# Side-chain substitutions in a nanobody against a yeast HPt domain

This site poses a mixed chemical problem: its helices expose hydrophobic side chains beside acidic and small polar ones, and a binder must cover the former without leaving the latter stripped of water and unpartnered. The target was an HPt domain-containing protein from Saccharomycetales, and the binder a 118-residue nanobody. All structures and binding outcomes here were computed, not measured.

Target sequence: MTTDIINWTIFNELQTMDEDEPGFSKSLIQTFIEQAQEIFKDIDSKLDSKEPDLNSLSSLGHYLKGSAASLGLVKIQEQCERIQNYGLKKNFDGGLNDRNWEDAIKEALEKAREEFVNARSFFSDYYKEEL

Starting nanobody: QVQLQESGGGLVQAGGSLRLSCTTSGFTSGIKLISWFRQAPGEEREFVGRIFIALNAPRYADSVKGRFTISRDNAKNTFYLQMNSLKTEDTAVYYCAAREQGRRGPYWGQGTQVTVSS

Numbering is sequential along each chain and follows no antibody scheme. In the starting model, binder F52 and L55 in CDR2 lay against a patch including target L14, L28 and L71. Binder L33 and R50 met target F24, while binder K32 and R59 formed salt bridges with target E13 and E21, respectively. Each candidate was made from the best design so far, called the parent.

## K32F/Q101F

The predicted effect of K32F/Q101F on binding was a reduction. In the parent, K32 in CDR1 paired with target E13, which Q101 in CDR3 only grazed. The candidate could not be placed reliably. Losing the charge pair may have mattered, but neither substitution was isolated.

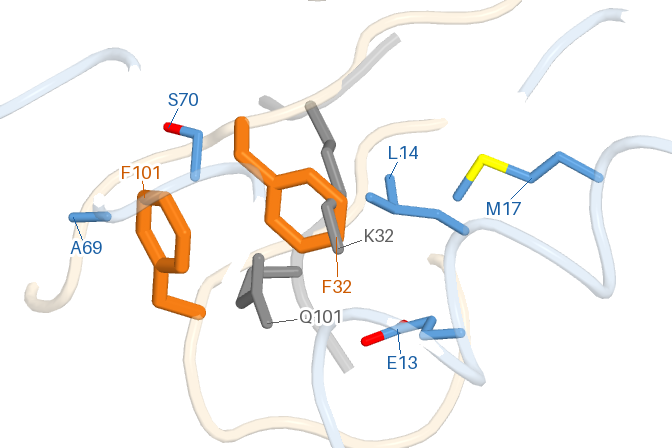
K32F/Q101F near target E13, L14 and M17, with old side chains in gray, new ones in orange and target residues in blue. Only one of the repeated predictions is pictured each time, with dashes for its possible hydrogen bonds; only those that persist from model to model count as bonds in the text.

## L55S

L55S was predicted to weaken binding greatly. The leucine had rested against target L28, S67 and L71, with a backbone hydrogen bond to Q35, and no dependable pose emerged with serine. Serine retains the backbone groups, so lost hydrophobic bulk was the likelier cause.

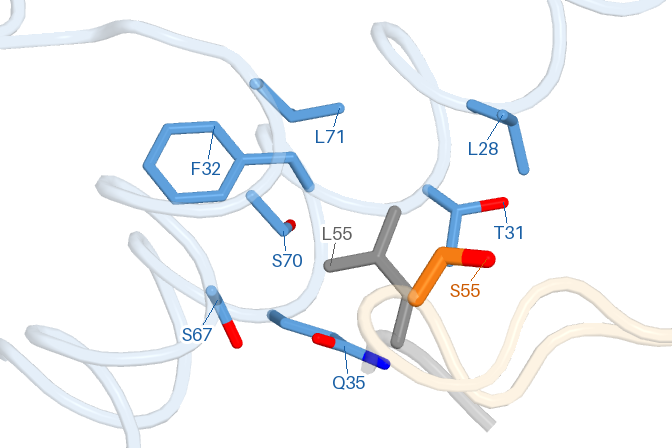
L55S, overlaid on the parent's pose, among target L28, Q35, S67 and L71.

## G30S/E100V

G30S/E100V tightened the binder's modelled grip, and this candidate became the parent. Neither position, in CDR1 and CDR3 respectively, touched the target consistently before or after. Elsewhere, binder F52 gained contact with target L71, and binder L55 with target T31. Binder K32 exchanged its salt bridge to target E13 for a hydrogen bond to the backbone of target S70. An indirect effect on loop shape is plausible, though the contacts do not establish it.

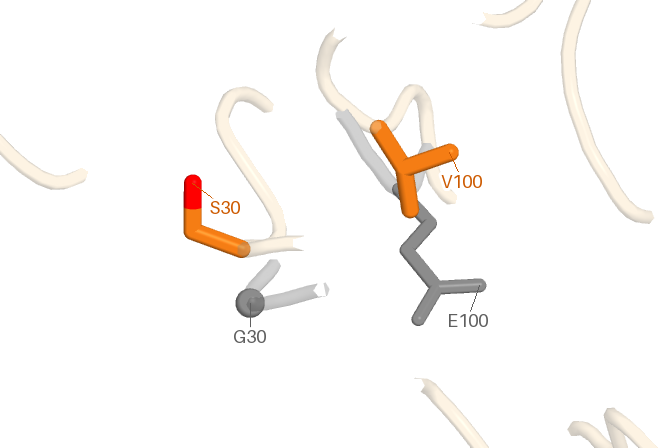
G30S/E100V on the binder, with no target residue near enough to draw.

## F52W/G102N

With F52W/G102N, predicted affinity worsened sharply. Tryptophan kept most of the phenylalanine's neighbours, traded target L71 for F24 and hydrogen-bonded to target S70. At binder position 102, glycine's backbone hydrogen bond to target E13 gave way to a marginal contact, and binder K32 lost its bond to target S70. Either the larger ring or the loss of glycine's flexibility could have been responsible.

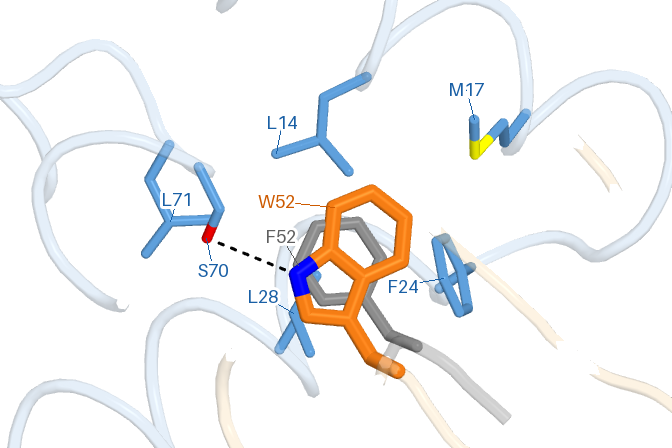
F52W beside target L14, M17, F24, L28, S70 and L71.

## L33I

L33I rendered the nanobody a far weaker predicted binder than the parent. Both isomers touched target M17 and F24 from CDR1, but binder F52 lost target M17, and binder K32 lost its bond to target S70. Isoleucine branches closer to the backbone, which may have nudged these neighbours out of place despite its similar hydrophobicity.

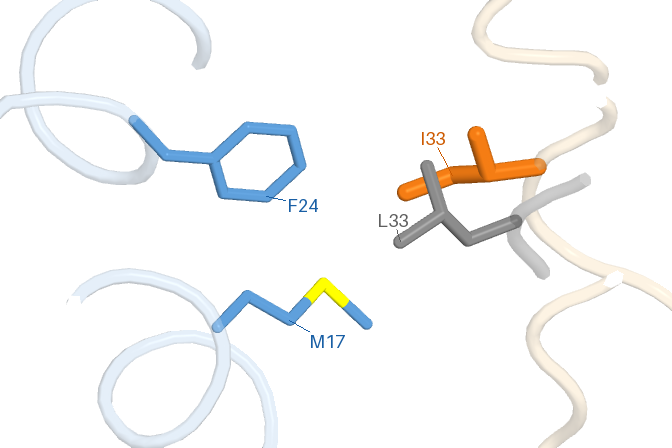
L33I next to target M17 and F24.

## F52P

When F52P was modelled, the complex was strongly destabilized. Phenylalanine had spanned target L14, M17, L28, S70 and L71, whereas the proline candidate found no convincing placement. Proline offers much less surface and restricts the backbone, so it probably cost both packing and CDR2 shape.

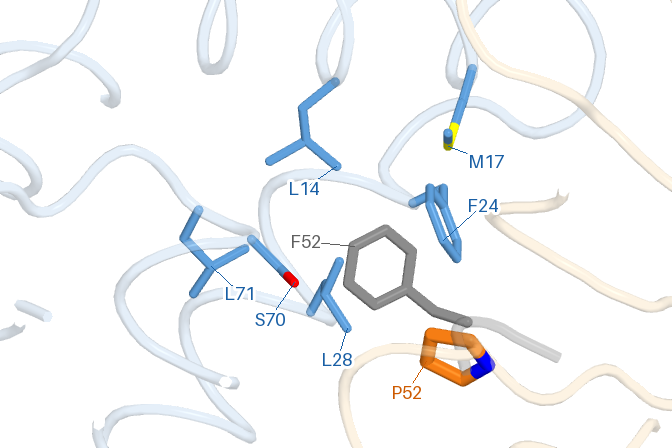
F52P facing target L14, M17, L28, S70 and L71.

## L55H/R99S

Judged against the parent, L55H/R99S brought a large reduction in computed binding. L55 had contacted target L28, T31 and S67, while R99 in CDR3 lay along target M17 and paired with D20. The new pose was too uncertain to interpret. A polar ring on a largely nonpolar patch and a missing salt bridge were both plausible liabilities.

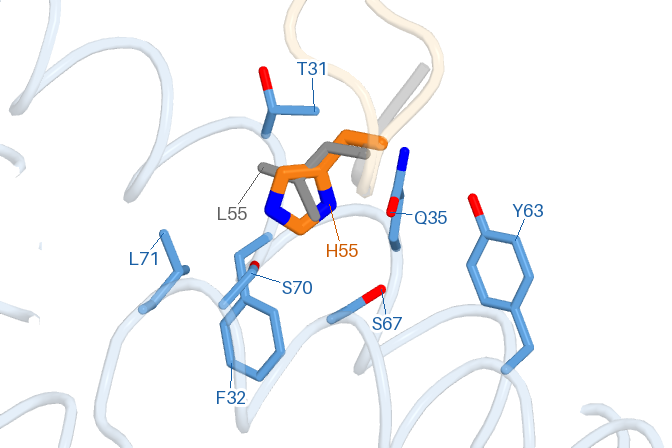
L55H, overlaid on the parent's pose, near target T31, Q35, Y63 and S67.

## Q101R/R103V

Q101R/R103V strengthened predicted binding, and both substitutions were carried forward. These CDR3 positions only brushed target E13, before and after. The changes lay elsewhere: binder K32 left the backbone of target S70, regained its salt bridge with E13 and touched M17. Binder F47 reached target E21, while binder F52 lost target M17 and L71. Moving the arginine may have resettled the loops, but these mixed changes give no clear explanation.

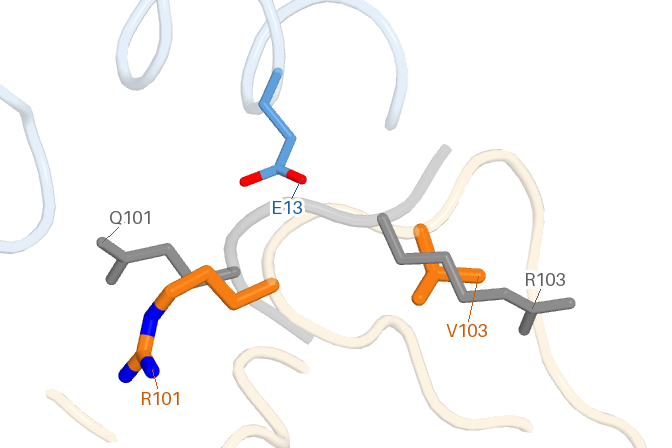
Q101R/R103V near target E13.

## A57I/R99I

The binder's expected grip loosened greatly with A57I/R99I. A57 had only skimmed target L28 and T31, whereas R99 lay on target M17 and paired with both E19 and D20. No trustworthy pose remained. Isoleucine cannot replace those charge pairs, and it may also have crowded position 57.

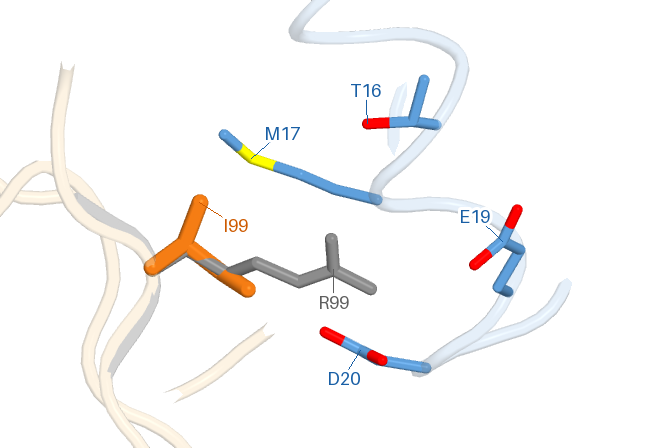
R99I, overlaid on the parent's pose, by target T16, M17, E19 and D20.

## L33W/A57G

Predicted affinity fell steeply with L33W/A57G, and the pose shifted. Where leucine had touched target M17 and F24, tryptophan met F24 and hydrogen-bonded to E21. Binder G57 gained a backbone hydrogen bond to target Q35. However, binder K32, F47 and R50 lost their respective contacts with target E13, E21 and F24. The bulky indole may have displaced the binder, although glycine could also have loosened CDR2.

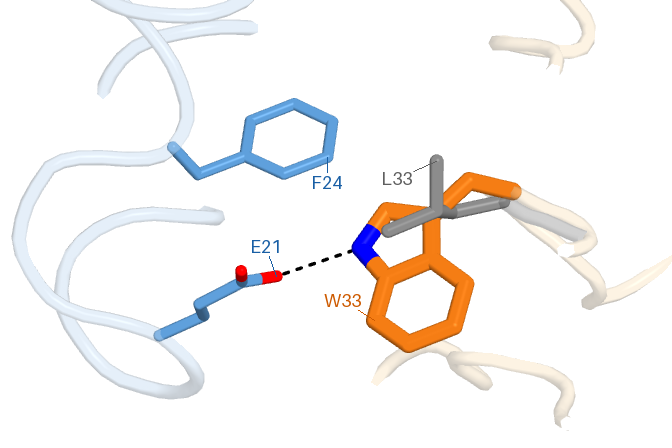
L33W beside target E21 and F24, with the parent overlaid on the new pose.

## R99N/V103L

R99N/V103L made the nanobody much less potent in predicted binding, with no reliable pose. V103 had scarcely reached target E13, while R99 had engaged target M17, E19 and D20. Short, neutral asparagine was therefore the stronger suspect, though the two substitutions were not separated.

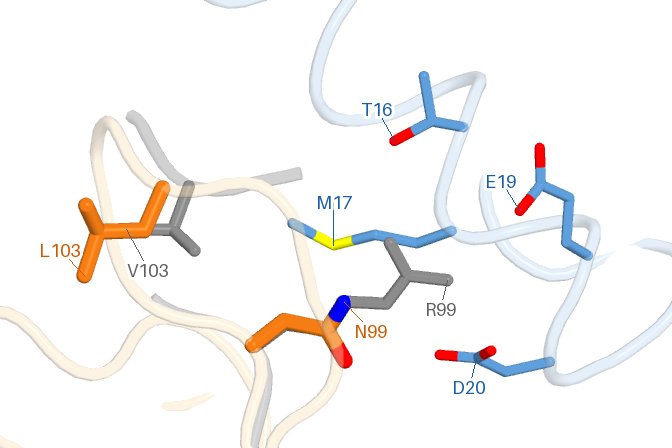
R99N/V103L, overlaid on the parent's pose, with target T16, M17, E19 and D20.

## K32L

When K32L was modelled, the complex was stabilized, and this candidate became the parent. Lysine had paired with target E13 and leaned on M17, while leucine only grazed them. Binder R101 now formed the salt bridge with E13, and binder F52 recovered target L71, although binder L55 lost target F32. The lysine was probably dispensable because arginine could take over, an option that K32F/Q101F had lacked.

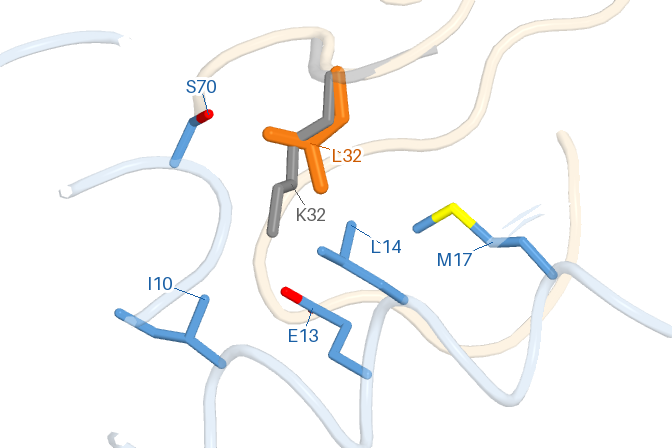
K32L near target I10, E13, L14 and M17.

## L55N/R101H

The computed effect of L55N/R101H was a large loss of binding. L55 had covered target L28, T31 and S67, and R101 had rested on target I10 while pairing with E13. The candidate's placement was unresolved. Asparagine is near leucine in size but polar, and histidine is shorter than arginine and mostly neutral, so both may have contributed.

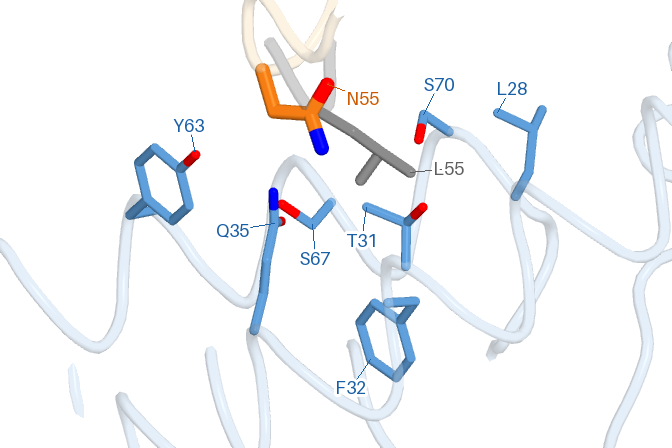
L55N, overlaid on the parent's pose, among target L28, T31, Q35 and S67.

## F52L/L55I

F52L/L55I weakened modelled binding severely. F52 had reached target L14, F24, L28, S70 and L71, of which leucine kept only L28. I55 retained target T31 and S67 but lost L28 and the backbone hydrogen bond to Q35. Binder R99 also lost its bridge to target E19. Both replacements were hydrophobic, which suggests that this patch also depended on size and shape.

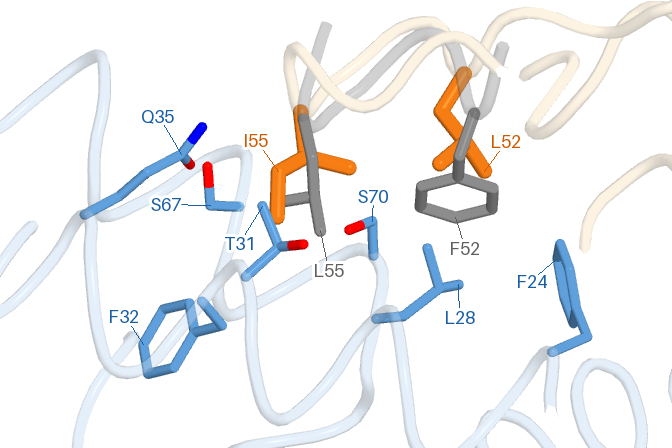
F52L/L55I against target F24, L28, T31, Q35 and S67.

## R101F

R101F left the predicted grip much looser. The ring still touched target I10 and E13 but could not form arginine's salt bridge. Binder F52 lost target L14 and F24, and binder R99 lost its bridge to target E19. New contacts, including a backbone hydrogen bond from binder A54 to target S67, apparently did not compensate. With leucine at binder position 32, target E13 was probably left without a positive partner.

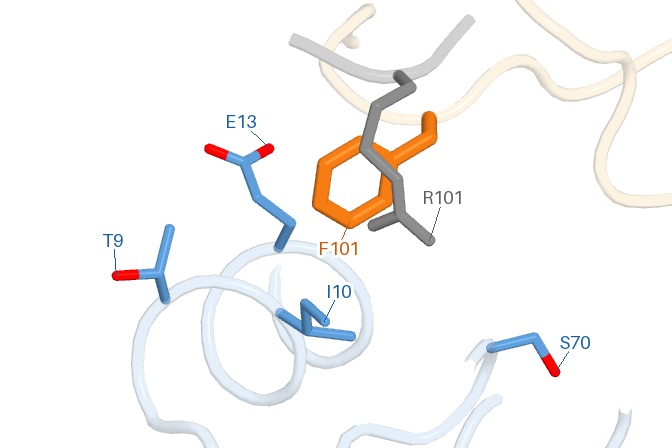
R101F near target T9, I10, E13 and S70.

## The resulting design

The best design carried G30S/K32L/E100V/Q101R/R103V. Its predicted binding was far better than that of the start, and its interface was modelled with confidence.

Final sequence: QVQLQESGGGLVQAGGSLRLSCTTSGFTSSILLISWFRQAPGEEREFVGRIFIALNAPRYADSVKGRFTISRDNAKNTFYLQMNSLKTEDTAVYYCAARVRGVRGPYWGQGTQVTVSS

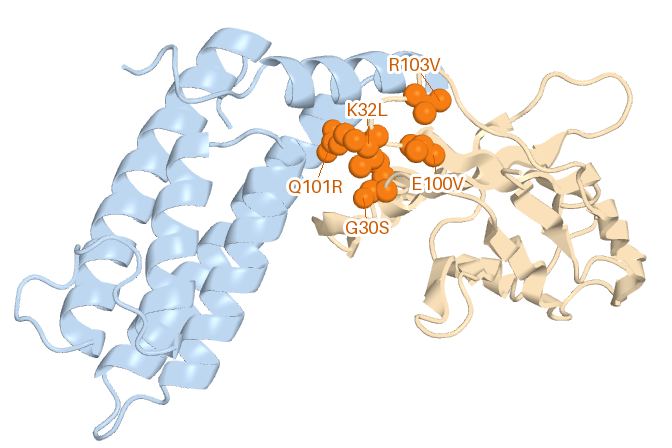
The whole final complex, with the target in pale blue, the binder in pale orange and side chains that differ from the start as orange spheres.

## What this target wants from a binder

The predictions favor a closely fitted hydrophobic centre: binder F52 over target L14, F24, L28 and L71, binder L55 against target L28, T31 and S67, and binder L33 on target F24. Every candidate that altered one of these fared far worse, although only L33I, F52P and L55S were tested alone.

Around that centre, they favor long, positive side chains facing the acids. Binder R50 and R59 paired with target E21, binder R99 with target E19 and D20, and binder R101 with target E13, which also hydrogen-bonded to the backbone of binder G102. The evidence is most direct for R101, since R99 changed only alongside other positions and R50 and R59 were never varied.

The models argue against polar, smaller, bulkier or differently branched residues in the centre, and against removing a positive charge unless another can replace it. The predicted gains came from substitutions at the margins of the interface or outside it, with the central side chains preserved.